The antibody modelled here covers a face of its target built from strands, a stretch of helix and connecting loops, and much of that face is positively charged. The target is a bacterial DUF4258 domain-containing protein, and the sequence shown may be one domain of it.

Target sequence: MSFVNNGATKPIRLSYHARGYFSRRGFTEAEVCDAIRTSPWRATRGPRWETSKEFPYNTVWNGTFYAVKRVRPIFVEEATEIVVVTVYTYFF

Starting antibody, heavy and light variable domains: VH: QVQLQESGAELMKPGASVKLSCKTSGYTFTEYVMEWLKQRPGHGLEWVGEIKVKPGITKYNEKFKGRATFTADTSSNMAYMQLSSLTTEDSAIYYCAREEDNFLAPFDYWGQGTSVTVSS VL: DIVMTQSPSSLSVSAGEKVTLSCKSSQSLNFDDGDPVFLAWYQQKPGQAPKLLIYGASIRYSGVPDRFTGSGSGTDFTLTISSVQAEDLAVYYCQNDNHEYATFGAGTKLELK

Predicted starting complex, target first:
């Protein structure tokens, strides 16, 4: 079951760990926040949630052209903020 | 002093349903996830599923989906697992365990286990 | 589903010896080296419930002796006991978390000669 959560309005913080991936995985903080605020949340195992959003890409990444990038953050909702644990990216 | 106290041993017939309880104390029940596990001799540990106590969202191992039901009573700090349509393969020790409030989510406190025996 | 394969199934050693227990997953447990690793180790002594030893592949749970060390990433993980003591007689389970399911290995039984 997916739904948009009231937690979508809390401040979003990428963990120090997640911030280390920007160039390696090709996502931006803006894309992560956009996905969390505008896409349905799905409960995963434990205290975690995930969401995903596809963005037009239409450029080359690591030598190959891709039309679409999917950004999939994994996060926890705390009392006053959302903490992004990691972010997966997929290119199509 | 986190404690998980499980209900007593159950002797059941095939086809019946059993409801196991896990009484919690020493922590804020609604802020943690409760896990349920099965252990048969020679088969190790098997995850049955979990309940995020608040807001009551459940996830089940596919092997148990449709037969296992998790509930929680926040007024009494009790978690429950009901298992229906019992067979002899359900004979096992069943544990409740708390998931640490950590995004890595290990199972940090365990109940003592409840033995369920299903025999014809 | 992710399959967790533990080896050896049992191991008999003398007190004071170093042991290394293997846990292998059928799929990588992290996207790359920078990811958190959702892998835990539990100790179950005879007649007792399991107890948490290691989480995050390498983080020692509070109160766990320094002789227990977890390591690994991707598909290959190890639990090392640097100097086995009599109290370490137990079955050791690894457990993965792929955000959907928790899956345990079959366990490694540690016995003392």
């Amino acid at each position: 079951m997916s739904f948009v959560n009231n937690g979508a309005t809390k401040p979003i913080r990428l963990s120090y760990h997640a911030r280390g991936y920007f160039s390696r995985r090709g996502f931006t903080e803006a894309e992560v926040c956009d996905a969390i605020r505008t896409s349905p949340w799905r409960a995963t195992r434990g205290p975690r949630w995930e969401t995903s959003k596809e963005f037009p890409y239409n450029t080359v990444w690591n030598g190959t052209f891709y039309a679409v990038k999917r950004v999939r953050p994994i996060f926890v909702e705390e009392a006053t903020e959302i903490v992004v644990v990691t972010v997966y990216t997929y290119f199509f | 002093q986190v404690q998980l106290q499980e209900s007593g041993a159950e002797l059941m017939k095939p086809g019946a349903s059993v409801k196991l309880s896990c009484k919690t104390s020493g922590y804020t029940f609604t802020e943690y996830v409760m896990e349920w596990l099965k252990q048969r001799p020679g088969h190790g540990l098997e995850w049955v599923g979990e309940i995020k106590v608040k807001p009551g969202i459940t996830k089940y191992n596919e092997k148990f989906k449709g037969r296992a039901t998790f509930t929680a009573d926040t007024s009494s700090n009790m978690a429950y697992m009901q298992l229906s349509s019992l067979t002899t393969e359900d004979s096992a020790i069943y544990y409740c365990a708390r998931e640490e409030d950590n995004f890595l989510a290990p199972f940090d406190y365990w109940g003592q286990g409840t033995s369920v025996t299903v025999s014809s | 589903d992710i399959v967790m394969t533990q080896s050896p199934s049992s191991l008999s050693v003398s007190a004071g010896e170093k042991v290394t227990l293997s846990c292998k997953s059928s799929q990588s447990l992290n996207f790359d080296d920078g990811d958190p690793v959702f892998l835990a180790w539990y100790q179950q002594k005879p007649g007792q419930a399991p107890k948490l030893l290691i989480y995050g592949a390498s983080i020692r749970y509070s109160g766990v002796p320094d002789r227990f060390t977890g390591s690994g990433s991707g598909t290959d993980f190890t639990l090392t006991i640097s100097s086995v003591q009599a109290e370490d007689l137990a079955v050791y389970y690894c457990q993965n978390d792929n955000h959907e399911y928790a899956t345990f290995g079959a366990g490694t039984k540690l016995e003392l000669k």

Residues are numbered sequentially along each chain as shown, not by an antibody numbering scheme. Structures and verdicts alike are computed, not measured: a structure prediction model scored each interface, and every call on binding rests on that score. Whether any of these designs binds in reality is unknown.

In the starting model, target Arg45 sits at the center. Heavy Glu35, Glu50 and Glu99 and light Asp97 all form salt bridges with it. Around it, light Glu100 pairs with target Arg42, and light Asp32 and Asp35 pair with target Arg25. Less polar contacts fill in between: heavy Ile57 lies against target Ala43 and Trp49, heavy Phe103 against target Val85, and light Phe31 against target Arg25 and Tyr88. This starting design is the first reference. Each mutant is compared with the reference of the moment, and replaces it only if it is predicted to do better.

## Mutant 1: heavy Glu50, heavy Phe103, light Asp35

The replacements are heavy Glu50 to Arg in CDR-H2, heavy Phe103 to Leu in CDR-H3 and light Asp35 to Asn in CDR-L1. Together they make a far poorer predicted binder, and the reference stays. In the reference, Glu50 forms a salt bridge with target Arg45 and bonds to the backbone of Gly46. Phe103 lies against Val85, and its backbone bonds to Arg48. Asp35 pairs with Arg25 and hydrogen-bonds to Tyr21 and Thr86. The mutant's model is too uncertain to show which contacts survive. A likely contributor is Arg50, which would set positive charge against positive Arg45, but the three effects cannot be separated.

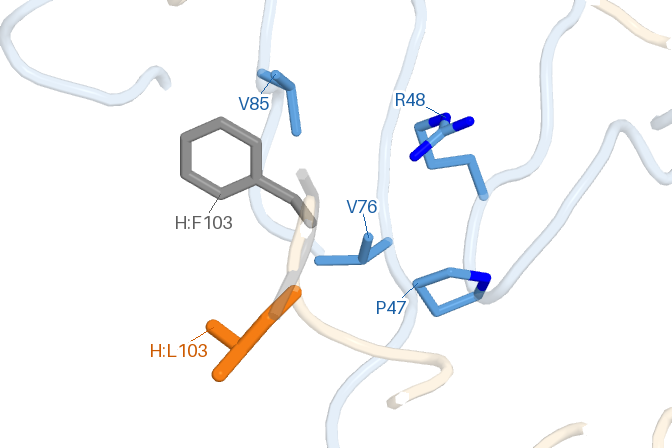
Heavy Phe103 to Leu, with the old side chain in gray, the new one in orange and target Pro47, Arg48, Val76 and Val85 in blue; the mutant is laid onto the earlier pose. Here and below, any dashes link polar atoms that lie close in one sampled model; the text follows the consensus of the predictions, so the two can differ.

## Mutant 2: heavy Glu35, heavy Asn102

Here heavy Glu35 in CDR-H1 becomes Ser and heavy Asn102 in CDR-H3 becomes Asp. The pair is predicted to be strongly deleterious, so neither replacement is kept. Glu35 forms a salt bridge with target Arg45 in the reference, while Asn102 only grazes Pro47. No reliable placement emerges for the new side chains. Serine carries no charge to pair with Arg45, which may account for part of the loss; the share due to Asp102 is unknown.

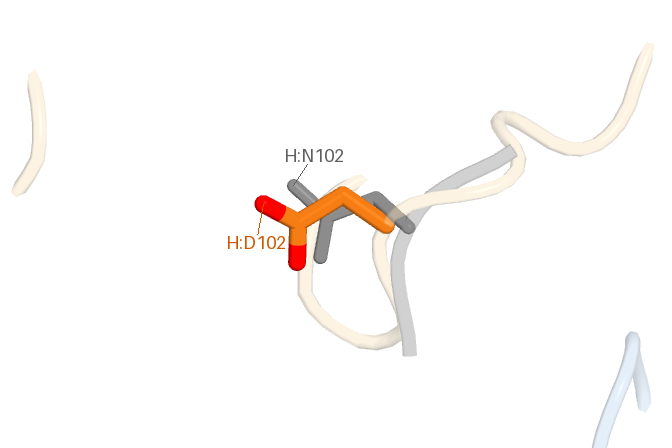
Heavy Asn102 to Asp, laid onto the earlier pose, with no target residue close enough to be drawn.

## Mutant 3: heavy Ile57, heavy Leu104, light Ala102

This mutant combines heavy Ile57 to Phe in CDR-H2, heavy Leu104 to Gly in CDR-H3 and light Ala102 to Thr in CDR-L3. By the model, it is much less likely to bind, and the reference holds. Ile57 rests against target Ala43 and Trp49; Leu104 and Ala102 make only marginal contact, with Arg48 and Arg45 respectively. The mutant's own contacts cannot be read with confidence. Phenylalanine is bulkier than isoleucine and may crowd Ala43 and Trp49, though the other two replacements could also contribute.

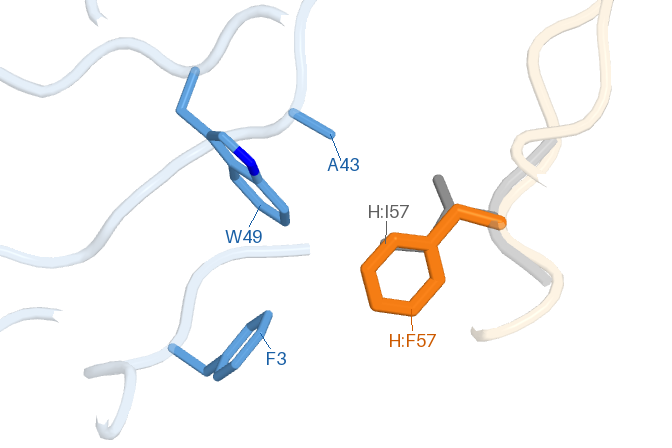
Heavy Ile57 to Phe, laid onto the earlier pose, near target Phe3, Ala43 and Trp49.

## Mutant 4: heavy Glu50, heavy Asn102, heavy Ala105

Heavy Glu50 in CDR-H2 becomes Gln, and in CDR-H3 heavy Asn102 becomes Ile and heavy Ala105 becomes Asn. The result is expected to be a weaker binder, and the reference is unchanged. Glu50 holds target Arg45 through charge and Gly46 through its backbone. Ala105 rests on Pro47, and its own backbone bonds to Arg45. The model gives no dependable view of what replaces these contacts. Glutamine is close to glutamate in size but neutral, so a lost charge pair with Arg45 is a plausible part of the decline.

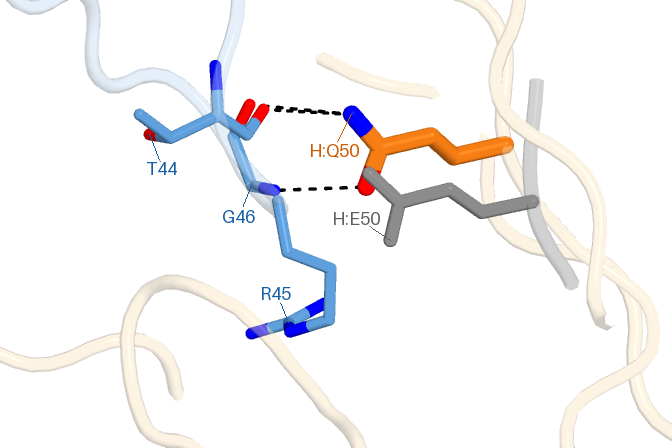
Heavy Glu50 to Gln, with target Thr44, Arg45 and Gly46.

## Mutant 5: light Phe31, light Gly34

Both replacements fall in CDR-L1: light Phe31 to Gln and light Gly34 to Ser. The mutant is predicted to be neutral, so the reference is not replaced. Gln31 still touches target Arg25 and Tyr88, as Phe31 does, and adds a hydrogen bond to Arg25. Ser34 keeps the backbone bonds to His17 and Tyr21, and gains contact with Tyr21 and a hydrogen bond to Arg24. The contacts look richer, yet they bring no predicted gain, and nothing in them explains why.

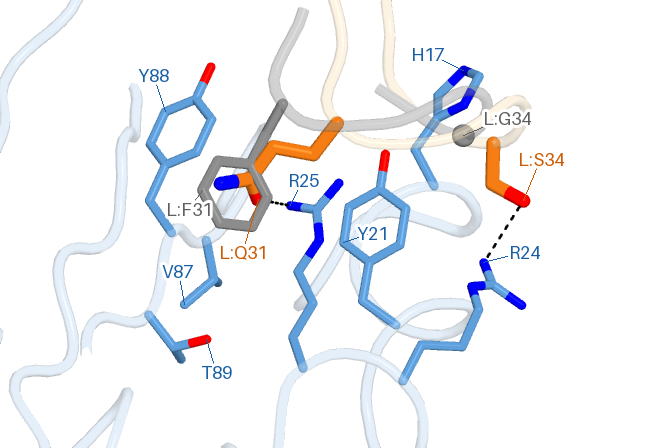
Light Phe31 to Gln and light Gly34 to Ser, with target His17, Tyr21, Arg24, Arg25, Val87, Tyr88 and Thr89.

## Mutant 6: heavy Val33, light Asp97

Heavy Val33 in CDR-H1 becomes Leu, and light Asp97 in CDR-L3 becomes Glu. This is a far poorer predicted binder, and the reference stands. Val33 lies against target Gly46, while Asp97 forms salt bridges with both Arg45 and Arg48. The new arrangement is left unresolved. Since Glu97 keeps the negative charge, lost charge cannot be the reason; both new side chains are larger, and a tight fit may not tolerate that.

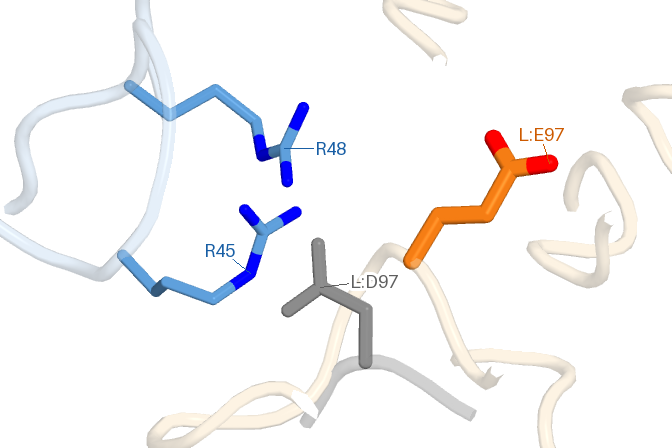
Light Asp97 to Glu, with target Arg45 and Arg48.

## Mutant 7: heavy Lys52, light Phe31, light Phe38

The replacements are heavy Lys52 to Tyr in CDR-H2, and light Phe31 to Leu and Phe38 to His in CDR-L1. The model expects a much weaker binder, and none of the three is carried forward. Lys52 lies along target Ala43 and hydrogen-bonds to the backbone of Thr44 and Gly46. Phe31 covers Arg25 and Tyr88, and Phe38 covers Arg48. Contacts in the mutant are too uncertain to compare. Tyrosine lacks lysine's flexible, charged chain and may not replace its backbone bonds, but the light-chain changes may matter too.

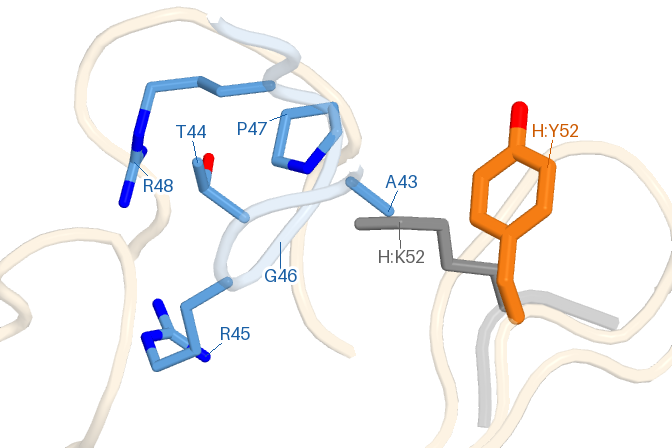
Heavy Lys52 to Tyr, laid onto the earlier pose, near target Ala43, Thr44, Arg45, Gly46, Pro47 and Arg48.

## Mutant 8: heavy Pro55, heavy Ile57, light Tyr101

In CDR-H2, heavy Pro55 becomes Ala and heavy Ile57 becomes Val; in CDR-L3, light Tyr101 becomes Val. The trio is a better predicted binder and becomes the new reference. The contacts do not show why. Position 55 has no steady contact before or after. Val57 touches target Ala43 and Trp49 more lightly than Ile57 does, position 101 grazes Arg45 either way, and heavy Lys59 loses its contact with Arg45. The gain belongs to the three replacements jointly.

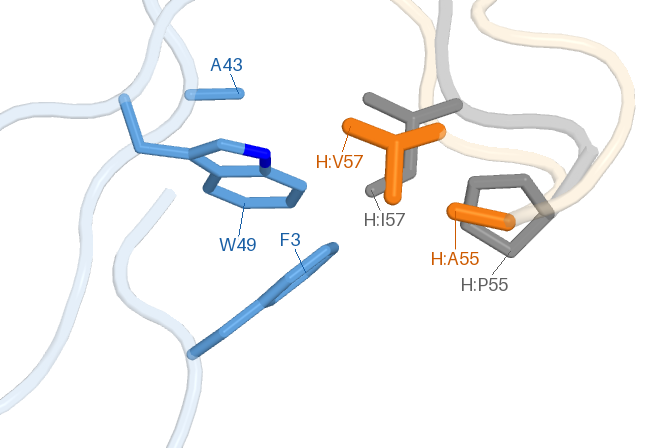
Heavy Ile57 to Val and heavy Pro55 to Ala, with target Phe3, Ala43 and Trp49.

## Mutant 9: heavy Glu35, light Gly34, light Asp97

Against the new reference, heavy Glu35 in CDR-H1 becomes Gln, light Gly34 in CDR-L1 becomes Ser and light Asp97 in CDR-L3 becomes Asn. Binding is far less likely, by the model, and the reference remains. Glu35 and Asp97 both form salt bridges with target Arg45, and Asp97 also pairs with Arg48; Gly34 offers a backbone bond to Tyr21. How the mutant sits is unclear. Gln and Asn are near matches in size but uncharged, so losing two negative charges beside these arginines is a reasonable suspect.

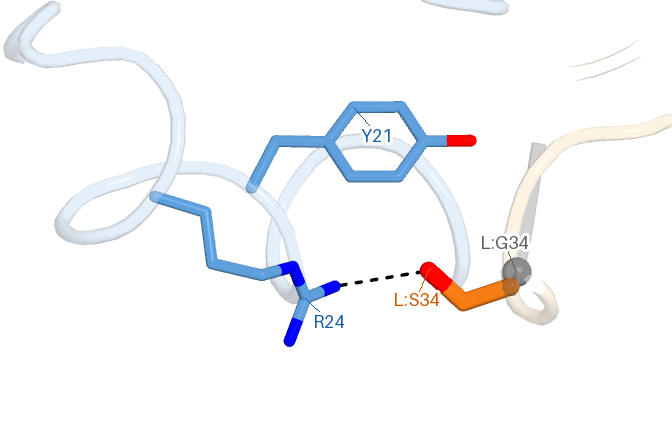
Light Gly34 to Ser, with target Tyr21 and Arg24.

## Mutant 10: heavy Glu99, heavy Asp101, light Asn98

Heavy Glu99 to Ser and heavy Asp101 to Asn, both in CDR-H3, are joined by light Asn98 to Arg in CDR-L3. The combination is predicted to be deleterious, and the reference is kept. The antibody settles in a different pose. Glu99's salt bridge with target Arg45 and its contact with Gly46 disappear, Asn101 brushes Arg13, and Arg98 finds no steady partner. Adding positive charge to an antibody that faces many arginines may be unhelpful, but the shifted pose prevents blaming any one replacement.

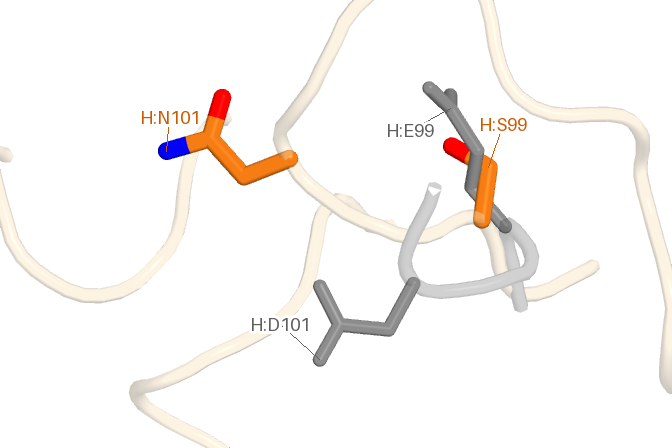
Heavy Glu99 to Ser and heavy Asp101 to Asn, with the old antibody laid onto the new pose and no target residue close enough to be drawn.

## Mutant 11: heavy Lys52, light Asp35

Heavy Lys52 in CDR-H2 becomes Thr, and light Asp35 in CDR-L1 becomes Tyr. Together they are expected to give a much weaker binder, so the reference continues. Lys52 now lies against target Ala43 and Trp49 and bonds to the backbone of Thr44, Gly46 and Arg48. Asp35 pairs with Arg25 and bonds to Tyr21 and Thr86. The mutant yields no trustworthy contacts. Threonine is shorter than lysine and uncharged, so it probably cannot span the same backbone positions; Tyr35 also gives up a negative charge.

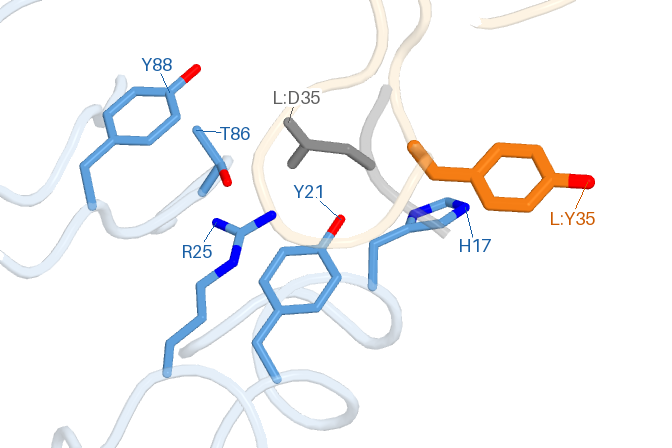
Light Asp35 to Tyr, laid onto the earlier pose, near target His17, Tyr21, Arg25, Thr86 and Tyr88.

## Mutant 12: light Pro36, light Asp97, light Val101

All three replacements are in the light chain: Pro36 to Ala in CDR-L1, and Asp97 to Leu and Val101 to Leu in CDR-L3. This mutant is a poorer predicted binder and leaves the reference in place. Its pose differs. Ala36 rests on target Thr86, where Pro36 only skims Tyr21, Val85 and Thr86. Leu97 has no steady contact in place of Asp97's salt bridges with Arg45 and Arg48, and Leu101 loses the slight touch on Arg45. An uncharged leucine cannot pair with arginines, which probably contributes.

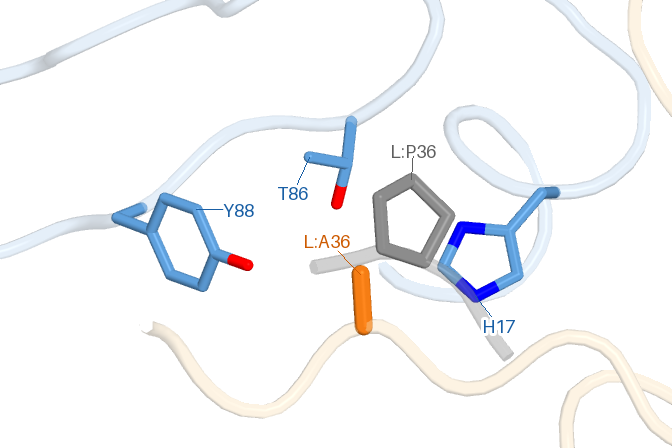
Light Pro36 to Ala, with the old antibody laid onto the new pose, near target His17, Thr86 and Tyr88.

## Mutant 13: light Phe31, light Gly34, light Ala102

Light Phe31 becomes His and light Gly34 becomes Ser in CDR-L1, while light Ala102 becomes Ser in CDR-L3. The set is predicted to be deleterious, and the reference does not change. Little in the contacts accounts for this. His31 still covers target Arg25 and Tyr88, and Ser102 still just reaches Arg45. Ser34 keeps its backbone bond to Tyr21 and adds bonds to His17 and Arg24. As with the earlier Gly34 to Ser, extra hydrogen bonds do not translate into a better prediction.

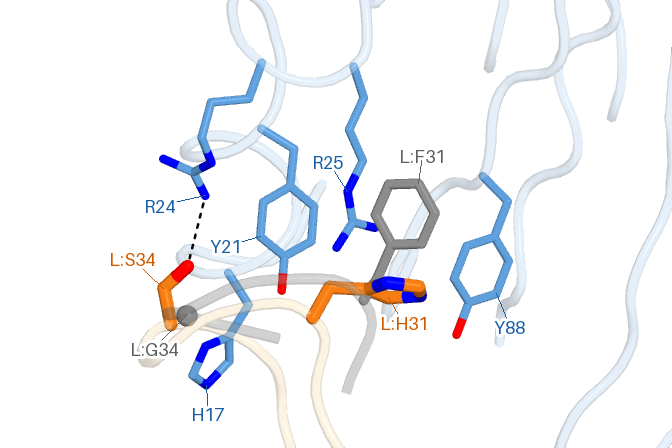
Light Gly34 to Ser and light Phe31 to His, with target His17, Tyr21, Arg24, Arg25 and Tyr88.

## Mutant 14: heavy Glu100, light Asp35, light Pro36

Heavy Glu100 in CDR-H3 becomes Thr; in CDR-L1, light Asp35 becomes Glu and light Pro36 becomes Ile. The model expects a stronger binder, and this mutant takes over as the reference. Glu35 gives up Asp35's contacts with target Tyr21, Arg25 and Thr86 for a hydrogen bond to His17, which Ile36 also covers. Thr100 brushes Pro47. Elsewhere, heavy Glu31 reaches Ala79, and heavy Lys54 forms a salt bridge with Glu77 despite lying near Lys10. Heavy Lys59 moves away from like-charged Arg42 but loses Thr44, and heavy Ala105 loses its backbone bond to Arg45. The new Lys54 to Glu77 charge pair may help offset the losses, but no single replacement can claim the gain.

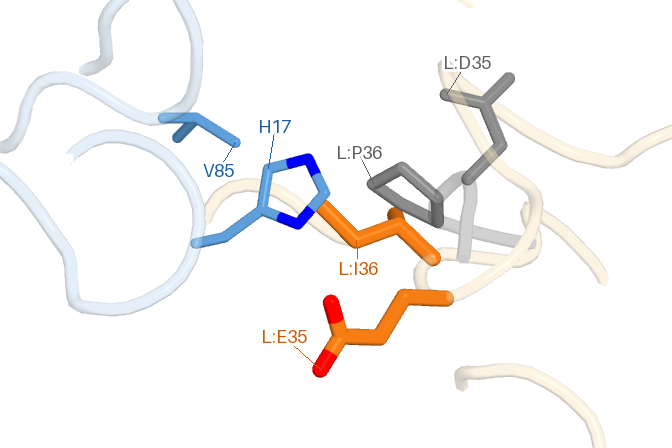
Light Asp35 to Glu and light Pro36 to Ile, with the old antibody laid onto the new pose, near target His17 and Val85.

## Mutant 15: heavy Glu99, heavy Asp101

Two CDR-H3 replacements, heavy Glu99 to Ser and heavy Asp101 to Asn, return without light Asn98 to Arg and on the newer reference. This time they are predicted to be beneficial, and the mutant becomes the reference. Ser99 gives up the salt bridge with target Arg45 and only skims Gly46 and Pro47. Asp101 sits close to like-charged Glu78, whereas neutral Asn101 lightly touches Pro47, Val76 and Glu78. Heavy Ala105 regains its backbone bond to Arg45, light Asp97 pairs with Arg48, and light Glu100 pairs with Arg42. Easing the repulsion at Glu78 is a plausible reason. The different outcome from the earlier attempt could reflect the absence of Arg98, the changed background, or both.

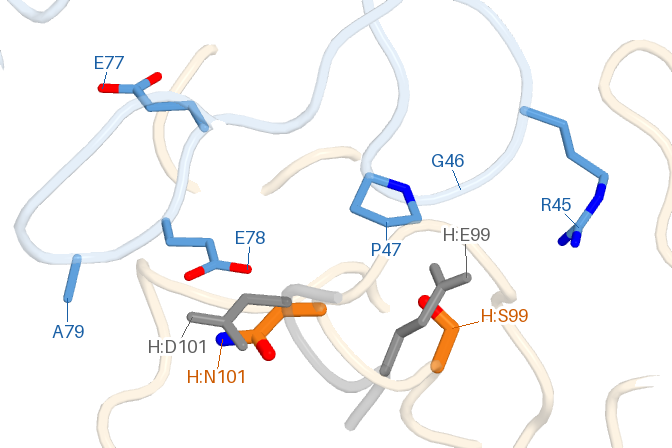
Heavy Asp101 to Asn and heavy Glu99 to Ser, with target Arg45, Gly46, Pro47, Glu77, Glu78 and Ala79.

## What this target wants from a binder

The last mutant is the best design overall, predicted to bind far better than the start, though its modelled interface is only moderately confident.

Final antibody, heavy and light variable domains: VH: QVQLQESGAELMKPGASVKLSCKTSGYTFTEYVMEWLKQRPGHGLEWVGEIKVKAGVTKYNEKFKGRATFTADTSSNMAYMQLSSLTTEDSAIYYCARSTNNFLAPFDYWGQGTSVTVSS VL: DIVMTQSPSSLSVSAGEKVTLSCKSSQSLNFDDGEIVFLAWYQQKPGQAPKLLIYGASIRYSGVPDRFTGSGSGTDFTLTISSVQAEDLAVYYCQNDNHEVATFGAGTKLELK

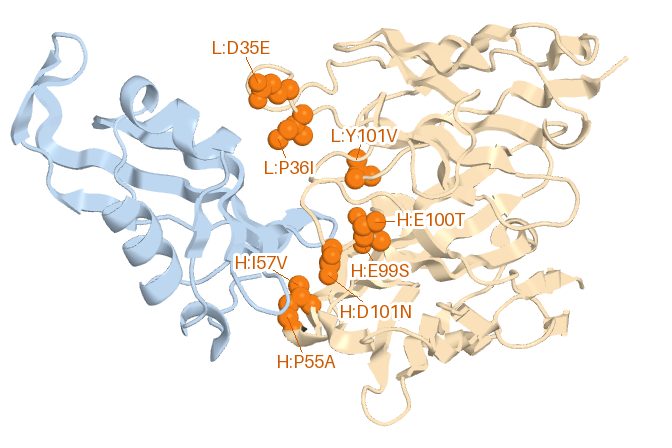
The whole final complex, with the target in pale blue, the antibody in pale orange and the side chains that differ from the start as orange spheres.

The predictions favor negative charge facing target Arg42, Arg45 and Arg48. Heavy Glu35 and Glu50 and light Asp97 carry much of this, and every replacement tried at them sits in a mutant that scores worse. At light 97 even glutamate fares badly, in company with heavy Val33 to Leu, so aspartate's size may matter as well as its charge. Yet not every acid is needed: heavy Glu99 can become Ser in the final background, where other acids still hold Arg45.

Heavy Lys52 is best left as a long, positive side chain that reaches the backbone of the target's Thr44 to Arg48 stretch; both Tyr and Thr appear in much poorer mutants. Near target Glu77 and Glu78, positive or neutral side chains look preferable to acids, as heavy Lys54 and Asn101 suggest.

Beside target Ala43 and Trp49, heavy position 57 seems to suit a modest nonpolar side chain: Val appears in a better mutant, Phe in a far poorer one. Heavy Phe103, which lies against nonpolar Val85, is also worth keeping, though its one replacement was tested alongside others. Near target His17, light Glu35 and Ile36 work as a pair in the final design, while Asn or Tyr at 35 and Ala at 36 appear only in poorer mutants.

What the predictions advise against is removing acids that face the arginines, adding positive charge there, and enlarging side chains in close contact. They also caution against counting hydrogen bonds: light Gly34 to Ser adds them without ever appearing in an improved mutant. Because most replacements were tested in groups, these remain leanings rather than rules.